Side-chain swaps in a minibinder against YPO1103

The target is the bacterial UPF0125 protein YPO1103/y3077/YP_1053.

Target sequence: MPDIRVEVVYALSERQYLRTVSLVVGSTVEDAIKASGLLELRPDIDLEKNKVGIYSRPVKLGDKLNDGDRVEIYRPLIADPKELRRQRAEQAKK

Starting minibinder: PGKELDELLDILEKLFDEGKLSEEDEEQYYMLQNAVEYGILNDEKAAKKALERAREAYNRAMQ

The two are predicted to dock like this:
Amino acid sequence: MPDIRVEVVYALSERQYLRTVSLVVGSTVEDAIKASGLLELRPDIDLEKNKVGIYSRPVKLGDKLNDGDRVEIYRPLIADPKELRRQRAEQAKK
Amino acid sequence: PGKELDELLDILEKLFDEGKLSEEDEEQYYMLQNAVEYGILNDEKAAKKALERAREAYNRAMQ
């Protein structure tokens, strides 16, 4: 079966971790993250809490990958859309 | 390219605050804001994709 090449990035406010992995066609988002070694490098990553995207599109861990995808693990700076809404409303009053 | 994205995000923010985005597009908006905040859109491909996501969310909200 052909392989795909995907990148996995973990973005912190001050730095980014980027890994490139080769996977078989049909591999999932979770497969890429596990293959990247980032879970071992950064124990603070928690796939139940960190949001994951592919080129800024929200995805689920079971979603399939395409060649050239970049999986993105986000540290939650804004953990709740309602909280983001509240913060923007407060700034607008200023 | 970043200019159009910033403009679309300002519009999406208003729609978000007004409750006019679907749950899917609220999540899309949130992720775009995080992508900008964490500086992962410096790559041309990533920036182009983010812009496409923002346009799609805007178009869905304006249907």

All structures and binding outcomes here are computed predictions, not measurements.

The first candidate swaps Y to E at position 38, in the binder's second helix. Y38 lies against target A11, L12, R75 and L77 and hydrogen-bonds to the R75 backbone. Predicted affinity is about unaltered, so the starting design remains the running best. E38 exchanges those contacts for a salt bridge with R75, perhaps an even trade.

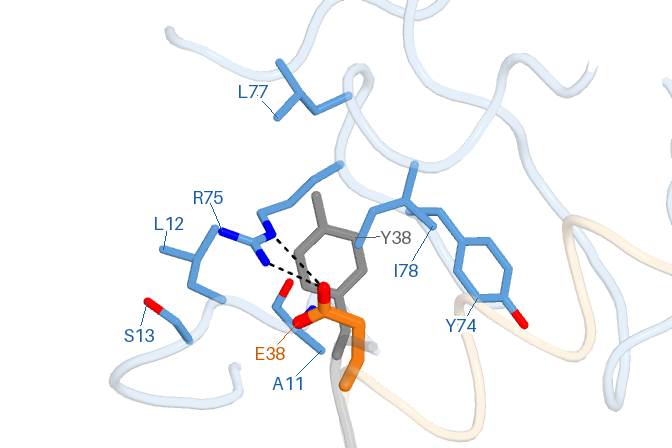
Y to E at position 38 near target A11, L12 and R75, with the old side chain gray, the new one orange and target residues blue. These views use one predicted model apiece and draw its polar contacts as dashes; the text goes by what most predictions agree on, which may be fewer bonds.

The next candidate swaps Y to L at position 38, replacing the same ring. Predicted binding goes up, and this becomes the running best. L38 still meets target A11, L12 and R75, though not L77. A compact nonpolar side chain may fit this partly hydrophobic patch more comfortably.

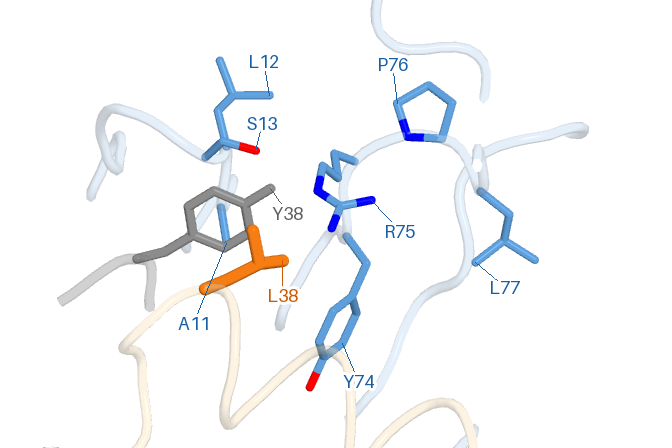
Y to L at position 38, beside target A11, L12, R75 and L77.

Four swaps come together: K to E at position 14, E to D at 26, N to E at 34 and I to M at 40. Binder K14 and E26 have no steady contacts, N34 touches target Y74, and loop residue I40 touches Q16, E72 and Y74. Modelled binding improves, and all four are carried forward. D26 and E34 form salt bridges with target R85 and R75, M40 reaches V9 and A11, and E14 stays clear. Charge pairing and added nonpolar contact may both help.

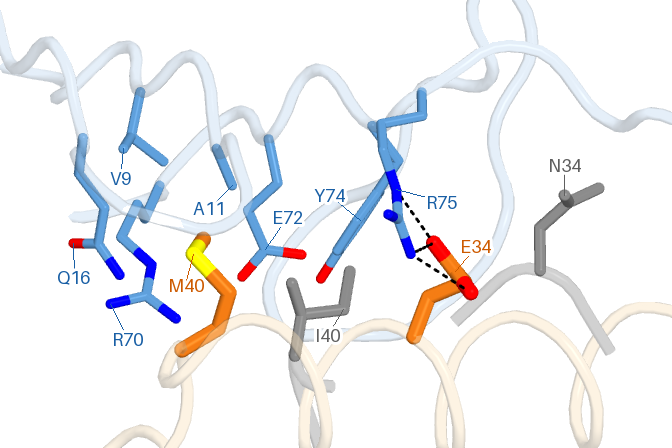
I to M at position 40 and N to E at 34, with target V9, A11, Y74 and R75.

Next come L to I at position 38 and K to E at 49. Binder L38 touches target A11, L12 and S13, while K49, in the third helix, lies on Y55. Predicted affinity is compromised, and both are dropped. I38 exchanges S13 for Y74, E49 stays on Y55, and binder K45 loses its hydrogen bond to target G68. Either the altered branching or the reversed charge could be responsible.

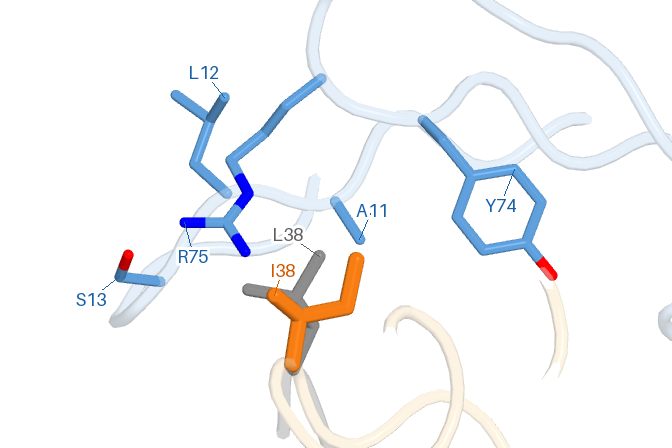
L to I at position 38, with target A11, L12, S13 and Y74.

A single swap, A to N at position 35, replaces a second-helix methyl group resting on target Y74. Computed binding falls below the running best. N35 hydrogen-bonds to target S56, R70 and Y74, but binder M31 loses target R57 and M40 loses V9. The larger side chain probably disturbs its neighbors' fit.

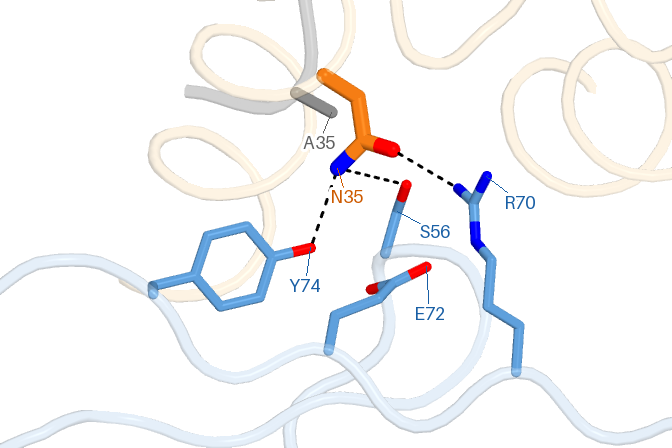
A to N at position 35, among target S56, R70 and Y74.

Another candidate combines G to R at position 19, G to A at 39, L to F at 41 and R to H at 53. In the binder's loops, G19 and L41 only graze the target, and G39 bonds through its backbone to target Q16. Binder R53 touches target S56 and R57 and hydrogen-bonds to the Y55 backbone. Predicted binding worsens sharply, and the set is discarded. No reliable complex emerges, so contacts cannot explain the loss, though replacing glycines may strain the loops.

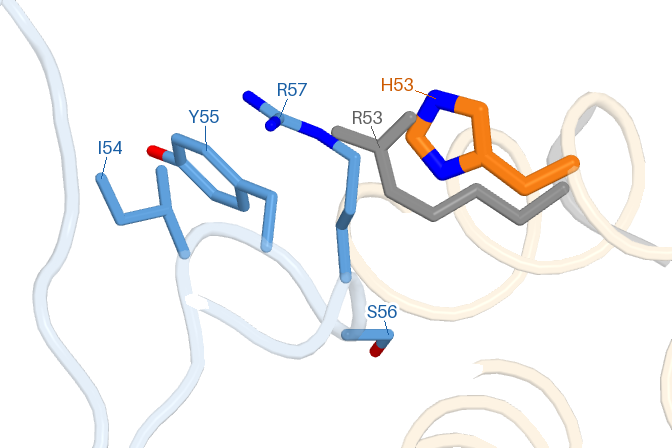
R to H at position 53, laid onto the earlier design's pose beside target Y55, S56 and R57.

The following candidate swaps D to S at position 26 and M to V at 40. Binder D26 pairs with target R85, and M40 spans V9, A11, Q16 and E72. Expected affinity declines, and neither swap stays. S26 makes no steady contact, and V40's side chain reaches only Y74. Lost charge and shorter reach are both plausible causes.

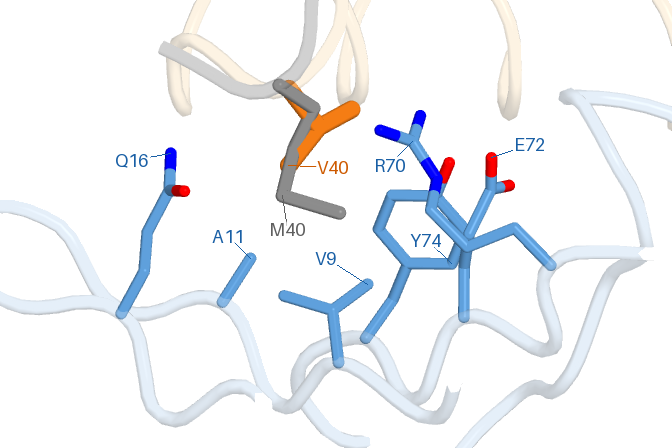
M to V at position 40, with target V9, A11, E72 and Y74.

Now the swaps are Y to L at position 30, M to W at 31, K to T at 45 and R to M at 53. Binder Y30 touches target L77 and L84, and M31 nestles among G53, S56, R57, P58 and Y74. Binder K45 and R53 hydrogen-bond to the target backbone at G68 and Y55. Predicted binding drops far below the running best. L30 shifts to target P81, W31 leaves S56 and R57 for other neighbors, and both hydrogen bonds vanish. An oversized ring or the missing bonds could account for this.

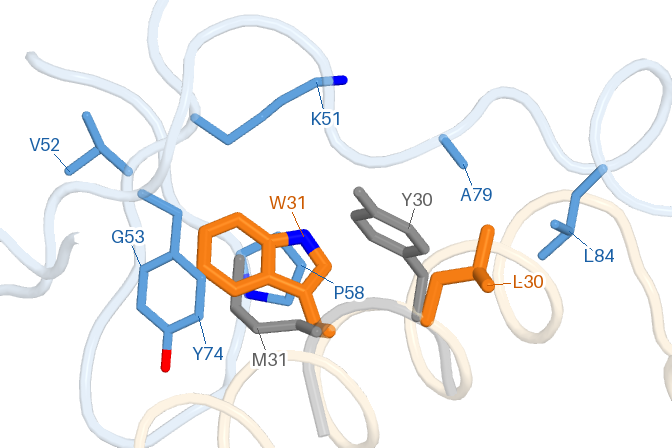
M to W at position 31 and Y to L at 30, with target G53, P58, Y74 and L84.

Next are M to N at position 40 and R to L at 53, replacing the binder's contact with target V9 and A11 and its bond to the Y55 backbone. Modelled binding worsens, and both are rejected. N40 hydrogen-bonds to target Q16 and Y74, while L53 touches S56 and R57 but cannot donate a side-chain hydrogen bond. The new polar contacts apparently do not repay the losses.

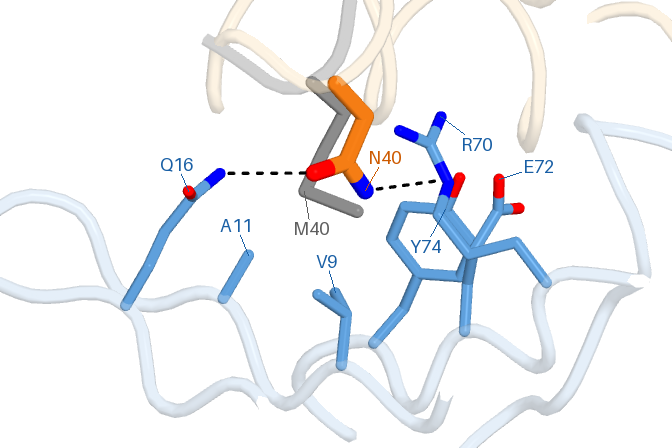
M to N at position 40, with target V9, A11, Q16 and Y74.

Adjacent swaps follow, M to L at position 31 and L to Y at 32. Binder M31 sits between target G53, R57 and their neighbors, while L32 only brushes S56. Predicted affinity is severely compromised, so neither is kept. L31 loses G53 and R57, Y32 presses on S56, and binder Q28 loses its hydrogen bond to that residue's backbone. Shorter reach at 31 or crowding at 32 may unseat the helix.

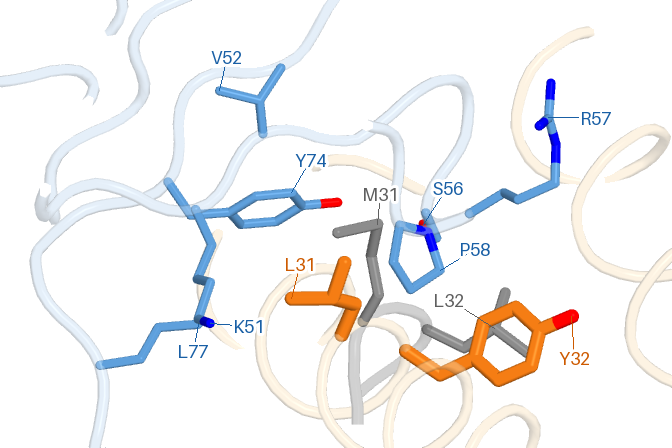
M to L at position 31 and L to Y at 32, with target S56, R57, P58 and Y74.

The swap A to V at position 35 again changes the methyl group on target Y74. Computed binding ends up far below the running best. V35 touches target S56 and Y74, but binder E34 loses Y74 and M40 loses V9. Since polar and nonpolar replacements both fail, space is probably the constraint.

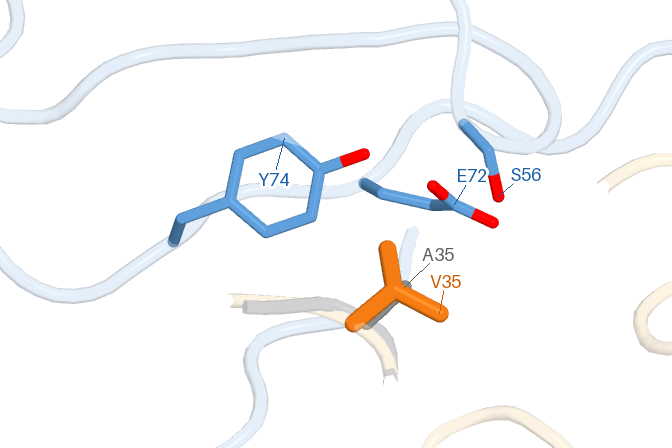
A to V at position 35, with target S56, E72 and Y74.

The next candidate swaps D to Y at position 6 and Y to D at 30. Binder D6, in the first helix, has no steady contact, and Y30 touches target L77 and L84. Predicted binding improves, making this the running best. Y6 stays off the target, while D30 meets K82 and forms a salt bridge with R85. An acid plausibly suits this basic target helix, although the swap is not tested alone.

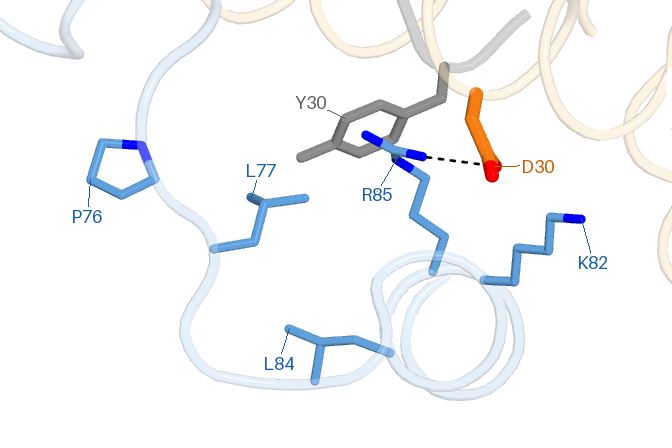
Y to D at position 30, with target L77, K82, L84 and R85.

Then come M to V at position 31 and M to Y at 40. Binder M31 retains its earlier neighbors, and M40 now lies on target A11, E72 and Y74. Expected affinity falls steeply, and both are dropped. Y40 adds hydrogen bonds to the target backbone at A11 and I73, but V31, like L31, loses G53 and R57. That shared loss suggests methionine's reach matters, though Y40 may also contribute.

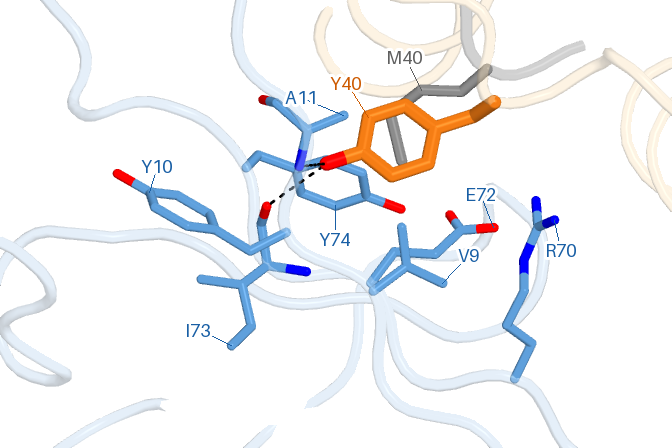
M to Y at position 40, with target V9, A11, E72, I73 and Y74.

Another candidate swaps R to E at position 53. Binder R53 now hydrogen-bonds to the target backbone at I54 and Y55, despite the like charge of nearby R57. Predicted binding is down against the running best. E53 gains a salt bridge with R57 but loses the backbone bonds, which appear to be worth more.

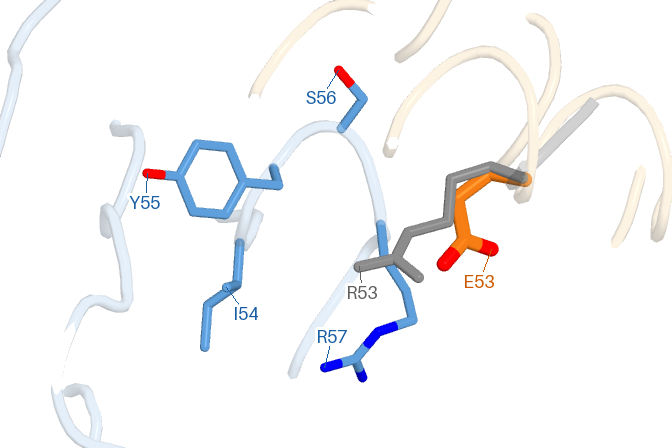
R to E at position 53, with target I54, Y55 and R57.

The next set is L to I at position 32, E to I at 34, L to M at 38 and G to Y at 39. Binder L32 and G39 scarcely meet the target, E34 pairs with target R75, and L38 touches A11 and R75. Modelled binding worsens greatly, and the set is rejected. I32 stays peripheral, I34 loses the salt bridge, M38 adds target Y74, and Y39 spreads over V9, A11, Q16 and E72. Binder M31 and M40 lose contacts, suggesting the added bulk displaces them.

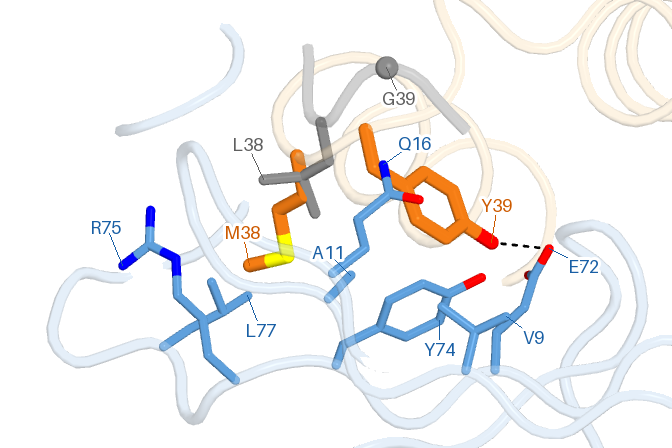
L to M at position 38 and G to Y at 39, with target V9, A11, Q16 and E72.

A further candidate combines D to A at position 17, E to D at 27, K to R at 45 and A to P at 50. Binder D17, E27 and A50 make only glancing contacts, while K45 lies on target Y55 and bonds to G68. Predicted affinity is heavily compromised, and none is kept. A17 touches target A89 and D27 pairs with K82, but R45 loses G68 and binder D43 loses its salt bridge with target R70. P50, against target Y55 and S56, may distort the third helix.

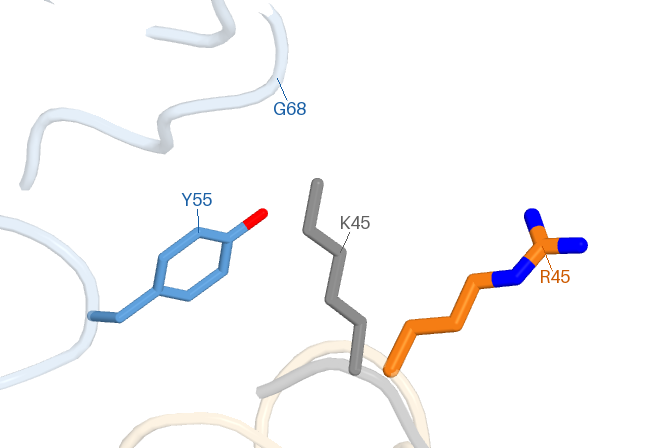
K to R at position 45, with target Y55 and G68.

The swap E to I at position 34 now appears alone, replacing the acid that touches target Y74 and pairs with R75. Computed binding slips below the running best. I34 touches target K51, Y74 and L77, but its predecessor's salt bridge disappears, as does that of binder D30 with target R85. Charge seems more useful here than extra nonpolar surface.

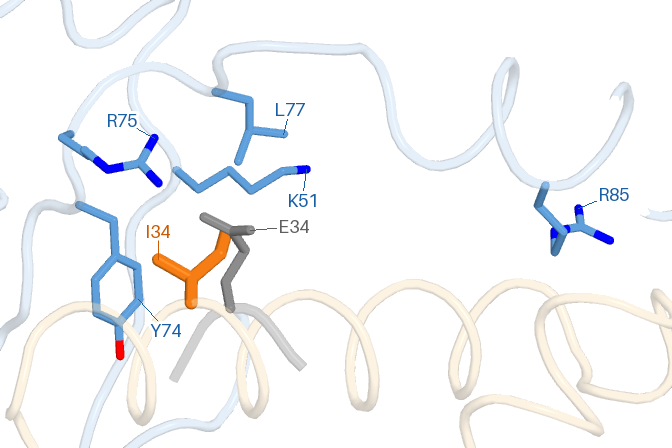
E to I at position 34, with target K51, Y74, R75, L77 and R85.

Next come F to D at position 16 and E to T at 27. Binder F16 lies against target K82 and R86, while E27 skims P58 and K82. Predicted binding worsens, and both are dropped. D16 pairs with target R85 and T27 touches P58, which may not compensate for losing the ring's contact with long basic side chains.

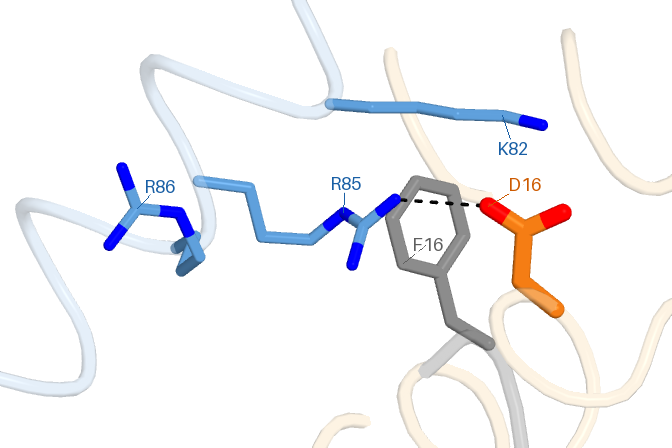
F to D at position 16, with target K82, R85 and R86.

The best design overall, predicted to bind far better than the start, carries Y6, E14, D26, D30, E34, L38 and M40.

Final sequence: PGKELYELLDILEELFDEGKLSEEDDEQYDMLQEAVELGMLNDEKAAKKALERAREAYNRAMQ

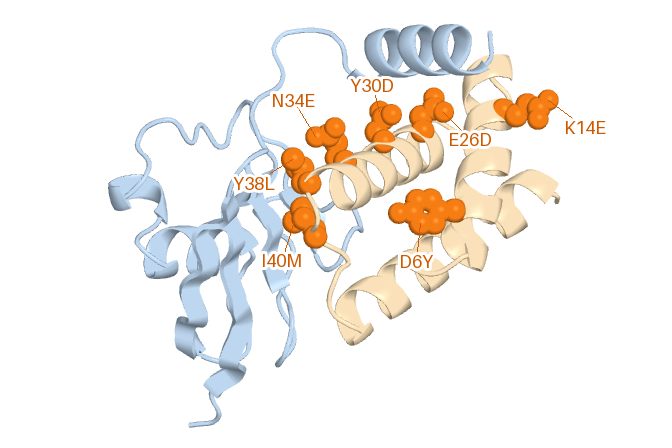
The final complex, with the target pale blue, the binder pale orange and side chains that differ from the start as orange spheres.

For this target, the predictions favor a snug nonpolar center on the binder: flexible M31 beside target G53, R57 and Y74, small A35, and L38 and M40 by target A11. Around it they favor binder acids at 30 and 34, facing target R85 and R75, while binder E37 and D43 pair with target R75 and R70. Binder R53 and K45 supply hydrogen-bond donors for the target backbone, and F16 offers a ring to target K82 and R86. Single swaps directly support the choices at 34, 35, 38 and 53; the rest depend on grouped swaps or modelled contacts.

The predictions argue against enlarging position 35, removing the acid at 34 or trading R53's backbone bonds for a salt bridge. More tentatively, they discourage replacing either methionine or G39, or putting proline in the third helix. New contacts often fail to improve predicted binding when they cost established ones.